# Designing a minibinder for a Sphingomonadales multicopper oxidase domain

Our target is a multicopper oxidase domain-containing protein from Sphingomonadales.

Target sequence: MRLSLFLLTPLLLAAAPPDWGTAHELEVRLSSFAFTPERIELKSGDAYRLHLVNTAGGGHNFDAPEFFAKAQVAATDRPRIAKGTIELKGGETADIRFVAPAPGTYKLHCSHLLHASFGMTGEIVVH

Starting binder: GYTEKDFIKFFESLSPDRQQQFIDIVNGRASEEDVEDFKSSLTPKQLRNLKEAMIQAEEYMKKHGLSNQ

Here is the predicted structure of the unmutated complex.
Amino acid sequence: MRLSLFLLTPLLLAAAPPDWGTAHELEVRLSSFAFTPERIELKSGDAYRLHLVNTAGGGHNFDAPEFFAKAQVAATDRPRIAKGTIELKGGETADIRFVAPAPGTYKLHCSHLLHASFGMTGEIVVH
Amino acid sequence: GYTEKDFIKFFESLSPDRQQQFIDIVNGRASEEDVEDFKSSLTPKQLRNLKEAMIQAEEYMKKHGLSNQ
């Protein structure tokens, strides 16, 4: 007879959802083969609203699968992210709310063929 | 440097099928096979200018309301 140790798990503790109303505003512009800024500085555990703007005539994306896998993305915003990527048609915008993940440097690029090799890369630095 | 006129000349020199491949590449809907096939059709000079041609294409599309969705 084995007694379960499941009584030691604190999995029933529900954290309050982030207060998205006080999230830091963060804008990243996608343009012809560039992110502006290329280096995005965040503080671990802070809440952000990421406003993406594609100002180019062609399509671009915000591909950061390691970042989005480890960030706490708002449940209602999660569907905008497909396999760690946000696609933006020319002129399109998108908004993603998240809590920044553990400190580290997370890769960012446009995964459209040729775009990264033409220099459409960046990084997300969490402190 | 590379101008809108240079882009127009380049684009008009392409067959209709190659023009469509180029547009698909600019809009991020091309496959790896299509990109390599397209690149194989270019002269060495055109390959060297490909980035600037794509930049001018994006500006042309924006200027004329031709962004593909």

Every structure and binding outcome here is a computational prediction, and none comes from an assay.

## Helices 3 and 4 of the binder

We begin with E to N at position 58, in the binder's helix 4. E58 hydrogen-bonds to the target's S32 and H60 and lies against its G57 and G58. In the modelled complex, this mutation reduces affinity. The variant cannot be placed confidently on the target. Asparagine is shorter and uncharged, and either difference could weaken those hydrogen bonds.

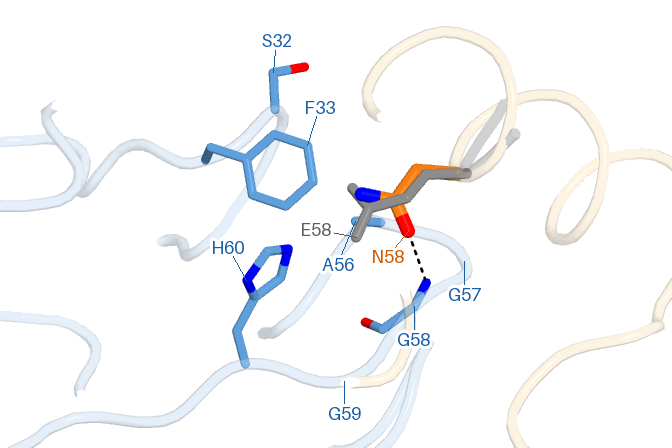
E to N at position 58 near target S32, G57, G58 and H60, with the old side chain gray, the new one orange and the target blue. In every panel, a dashed line is a polar contact in that particular model; the text counts only contacts that most of the models share.

Next come three mutations: E to L at position 36 and K to Y at position 39, in helix 3, and A to D at position 53, in helix 4. None of the old residues touches the target steadily. Set against the running best, the variant is predicted to outperform it, so we keep all three. L36 now meets the target's L113, and Y39 its L114. D53 has no steady partner, and the binder's M61 leaves target G57. Covering two leucines with largely nonpolar side chains plausibly helps, though we cannot credit any one mutation.

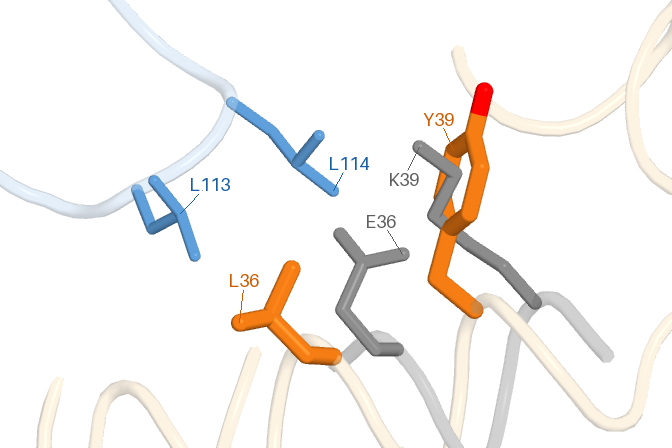
K to Y at position 39 and E to L at position 36, beside target L113 and L114.

Now take E to R at position 58, where the glutamate still bonds to target S32 and H60. Here is a binder that, in the model, falls far short of the running best. No reliable pose emerges. Arginine is longer, positive and a hydrogen-bond donor, so it probably cannot stand in for an acceptor.

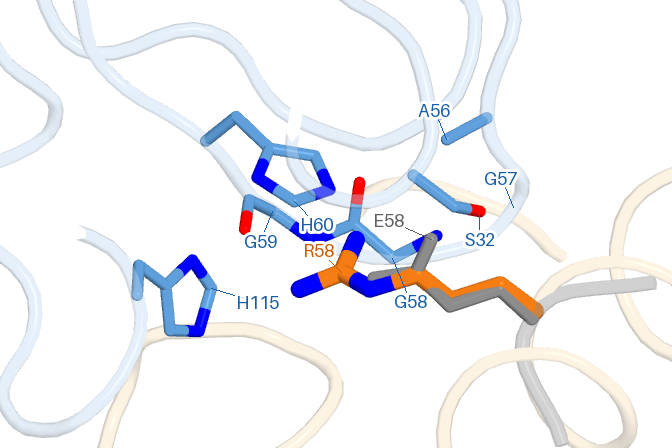
E to R at position 58, laid onto the earlier pose, near target S32, G57, G58 and H60.

We combine K to M at position 51, E to N at position 58 and S to Y at position 67. K51 rests on target F33 and F118 and bonds to the F118 backbone. E58 holds S32 and H60, while S67 bonds to the target's G57 backbone and touches G57 and G90. According to the prediction, this variant binds far worse than the running best. Its placement is uncertain. Three hydrogen-bonding side chains change together, and N58 has already been unfavorable alone, so the other two mutations are hard to judge.

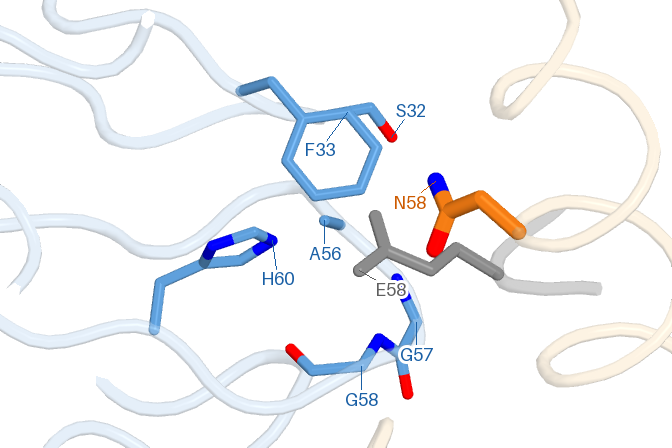
E to N at position 58, laid onto the earlier pose, near target S32, G57, G58 and H60.

Then we have G to L at position 28, L to I at position 36 and K to T at position 51. The binder's G28 grazes target G59 and H112, L36 lies on L113, and K51 engages F33 and F118. The computed effect on binding is strongly unfavorable, and the pose is unresolved. Threonine may be too short to do the lysine's job, but added bulk at position 28 or altered branching at 36 could also contribute.

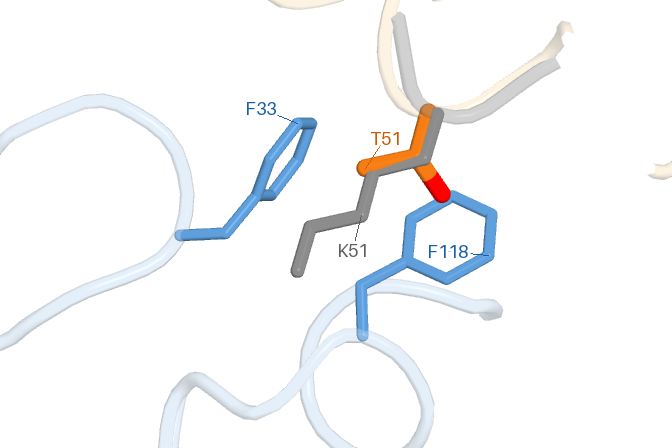
K to T at position 51, laid onto the earlier pose, beside target F33 and F118.

Consider E to D at position 58, which shortens the acid facing target S32 and H60 by one carbon. For the complex, the prediction is lower affinity. Yet D58 keeps both hydrogen bonds, touches S32 and A56, and bonds to the backbones of target G57 and G58. The binder's I55 also reaches S32, and M61 returns to G57. These contacts do not explain the loss, though the shorter acid may need a less comfortable fit to reach its partners.

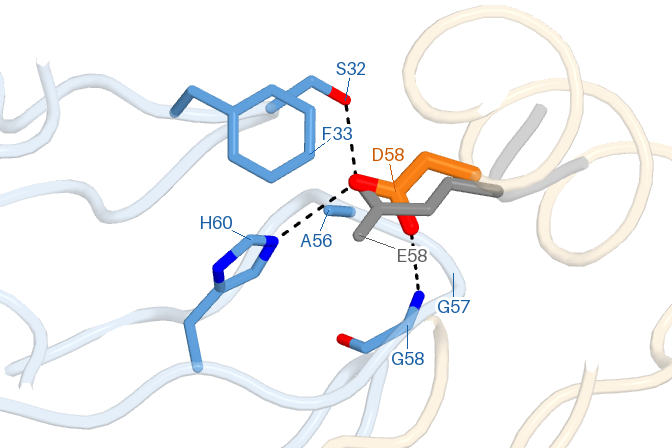
E to D at position 58, near target S32, A56, G57, G58 and H60.

## The binder's end loops and helix 3

We move to T to S at position 3, a loop residue with no steady target contact. This variant is predicted to rank above the running best, and we carry it forward. S3 has no steady contact either, so the interface offers no explanation.

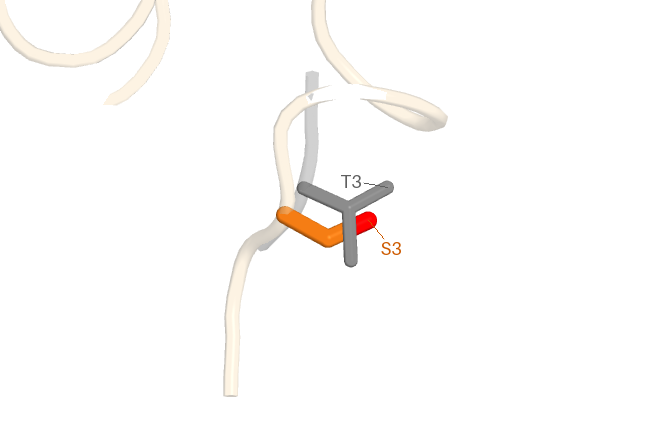
T to S at position 3, with no target residue close enough to be drawn.

At the other end of the chain, we try N to Q at position 68. N68 sits against the target's K89. The binder carrying this mutation greatly underperforms the running best in predicted binding. Q68 still touches K89, and the binder's S67 picks up target G90, while its E32 loses target L113. The amide is preserved, so the extra length may be what this loop accommodates poorly.

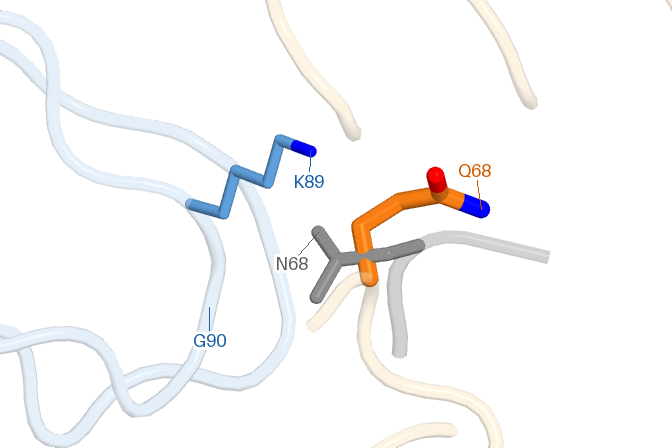
N to Q at position 68, beside target K89 and G90.

Now we make E to T at position 32, V to I at position 35 and N to L at position 68. The binder's E32 touches target L113, V35 touches L113 and L114, and N68 touches K89. The model has this variant binding much worse than the running best. T32 only brushes L113, I35 keeps L113 alone, and L68 has no steady partner. E58 also loses target G57. The fit seems to loosen in several places, and we cannot single out a cause.

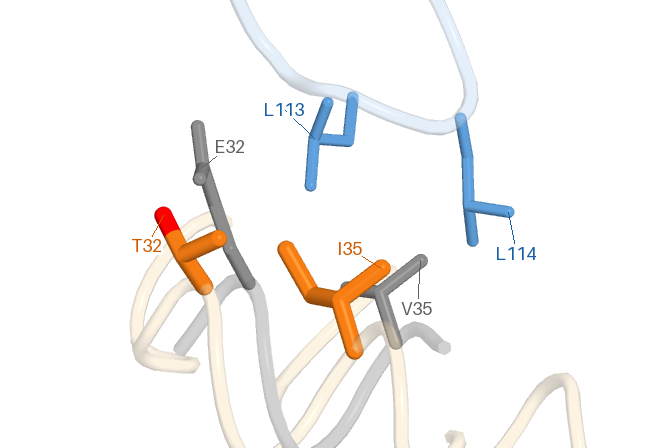
V to I at position 35 and E to T at position 32, beside target L113 and L114.

What about N to A at position 68, replacing the side chain that meets target K89? Its predicted effect on binding is very unfavorable. A68 just skims target G90, although the binder's M54 gains F118. A methyl group probably offers too little to hold this loop against the target.

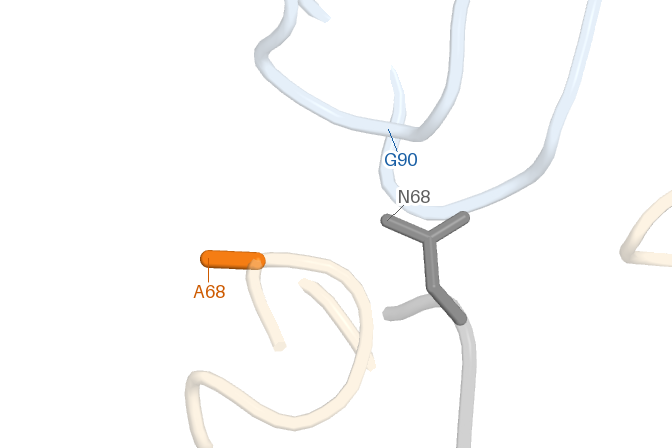
N to A at position 68 near target G90, with the old binder laid onto the new pose.

Back in helix 3, we try V to Q at position 35, where the valine touches target L113 and L114. In the modelled complex, this mutation greatly enhances affinity, and the variant becomes the running best. Q35 retains only L113, but Y39 now reaches L113 too, and M54 gains target F118. Glutamine suits a helix better than valine does and can still pack through its carbon chain. It may let its neighbors settle more closely onto the target.

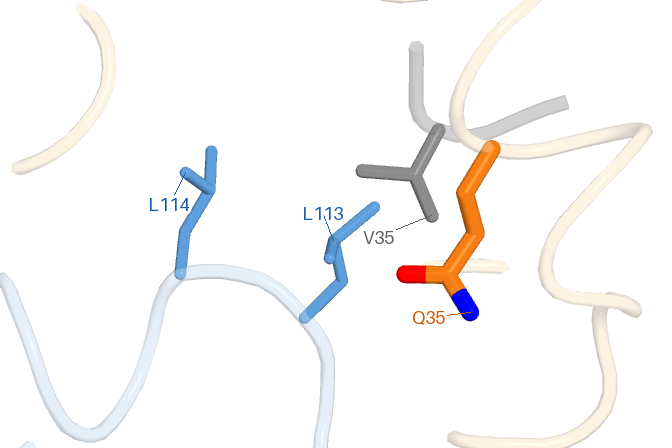
V to Q at position 35, beside target L113 and L114.

Our next set is A to S at position 30, E to K at position 33 and Y to L at position 39. The binder's A30 and E33 have no steady target partners, while Y39 covers L113 and L114. Its predicted standing is far below the running best. S30 and K33 likewise lack partners, and L39 touches target L114 and S117. L36 loses L113, and S67 no longer packs against G57. Losing the broad ring may uncover L113, but the other two mutations could share the blame.

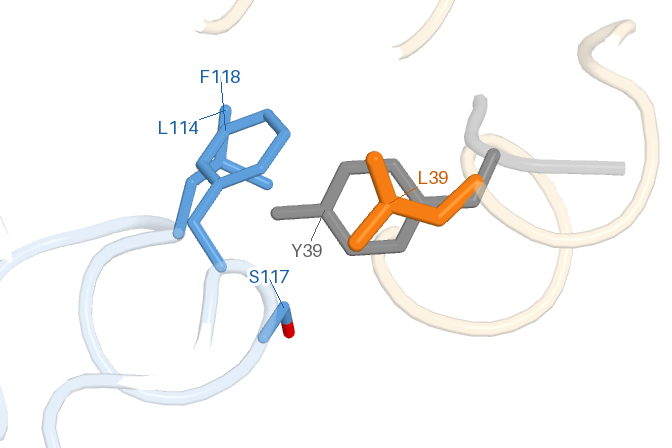
Y to L at position 39 near target L114, S117 and F118, with the old binder laid onto the new pose.

## Helix 4 and the binder's tail

We turn to K to V at position 51. This lysine lies along target F33 and F118 and bonds to the F118 backbone. With valine, the binder is expected to bind far less well than the running best. It has no dependable pose. Lysine offers both a long carbon chain for the rings and an amine for the backbone, and short, branched valine probably replaces neither.

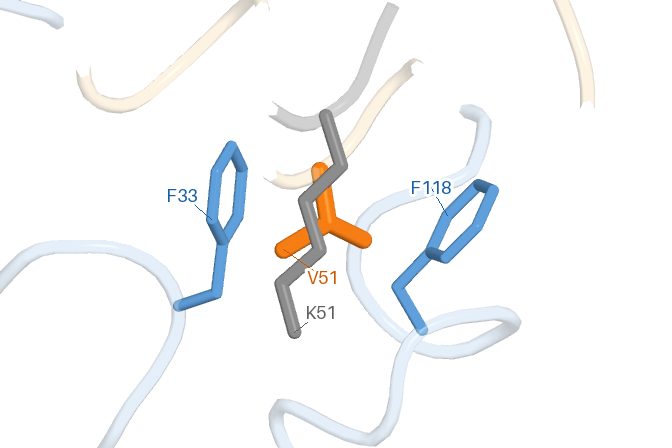
K to V at position 51, beside target F33 and F118.

Then comes E to T at position 58, again changing the partner of target S32 and H60. According to the prediction, binding is far worse than for the running best, and the model cannot settle on a placement. Threonine can form hydrogen bonds, but it likely lacks the reach and charge this site prefers.

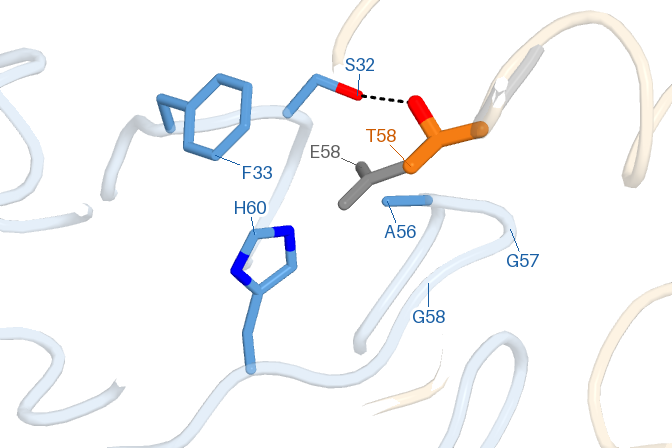
E to T at position 58, near target S32, G57, G58 and H60.

Take N to E at position 68. In the current running best, N68 both touches target K89 and bonds to the G90 backbone. The computed effect is unfavorable for binding. E68 stays on K89 but loses the hydrogen bond, while E58 gains packing with target H60 and S67 with G90. Any attraction to the lysine apparently fails to make up for the short amide's fit.

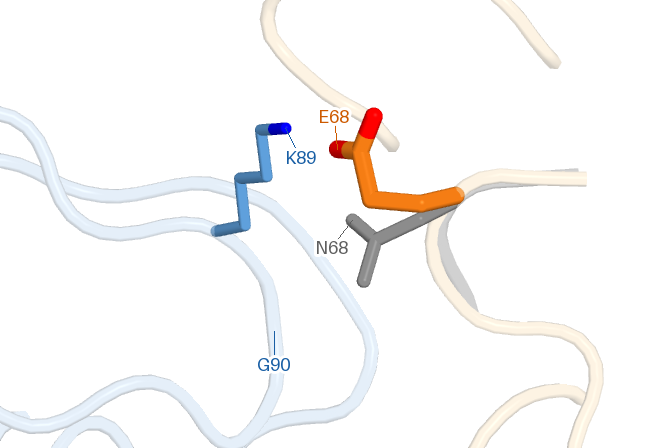
N to E at position 68, beside target K89 and G90.

We also try N to Y at position 68, putting a ring where the amide meets target K89 and G90. The predicted result for the complex is reduced affinity. Y68 lies on target G90 and G91, without the K89 contact or the hydrogen bond. As with the other replacements here, asparagine's particular size and bonding geometry seem hard to imitate.

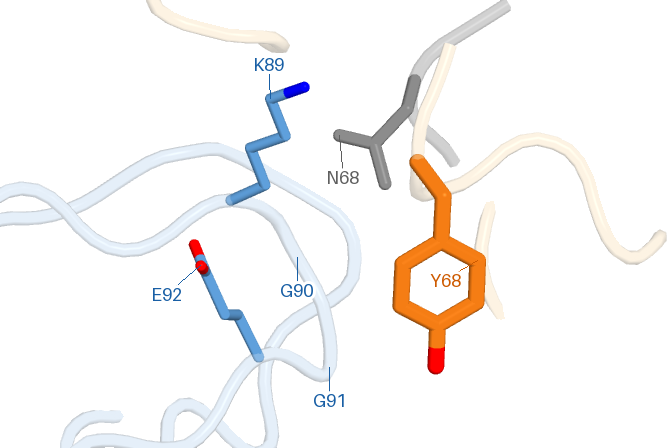
N to Y at position 68, near target K89, G90 and G91.

Now consider V to F at position 26, Y to N at position 39 and E to I at position 58. The backbone of V26, in helix 2, bonds to that of target G59. Y39 covers L113 and L114, and E58 holds S32 and H60. This set is predicted to stand far behind the running best, with no trustworthy pose. Isoleucine cannot make the glutamate's hydrogen bonds, asparagine offers less cover for the leucines, and phenylalanine might crowd G59. Their effects cannot be separated.

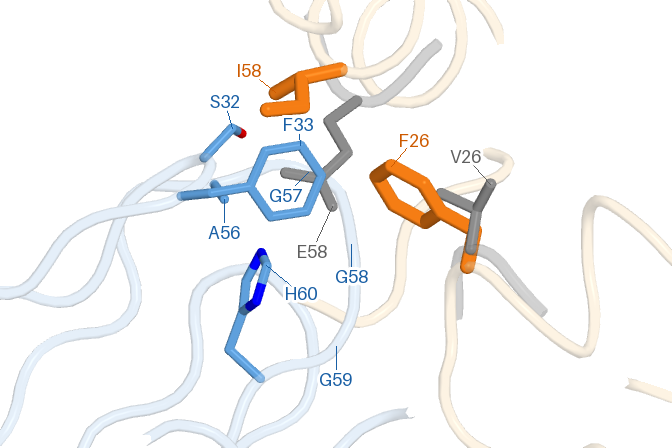
E to I at position 58 and V to F at position 26, laid onto the earlier pose, near target S32, G59 and H60.

## The whole interface

The best design overall carries T to S at position 3, V to Q at position 35, E to L at position 36, K to Y at position 39 and A to D at position 53. It is predicted to bind far better than the starting binder, and its interface is modelled with confidence.

Final binder: GYSEKDFIKFFESLSPDRQQQFIDIVNGRASEEDQLDFYSSLTPKQLRNLKEDMIQAEEYMKKHGLSNQ

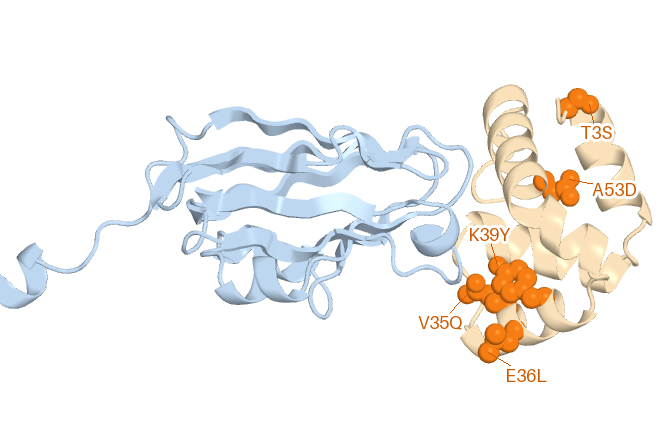
The final complex, with the target pale blue, the binder pale orange and the side chains that differ from the start as orange spheres.

So what does this target want? The predictions favor glutamate at binder position 58, bonding to target S32 and H60, and lysine at 51, spanning F33 and F118 and bonding to the F118 backbone. The binder's L50, M54 and I55 add nonpolar packing around those two rings. Over target L113 and L114, the predictions favor glutamine at 35, with leucine at 36 and tyrosine at 39, although those two are never tested singly.

At binder position 68, they favor asparagine, touching target K89 and bonding to the G90 backbone. The binder's V26, K62 and S67 supply further hydrogen bonds to the target backbone at G59, T55 and G57, respectively.

The predictions argue against short, branched side chains at 51 and against every replacement tried at 58 and 68. Even glutamate to aspartate, or asparagine to glutamine, costs predicted affinity, so at those two positions length appears to matter along with chemistry.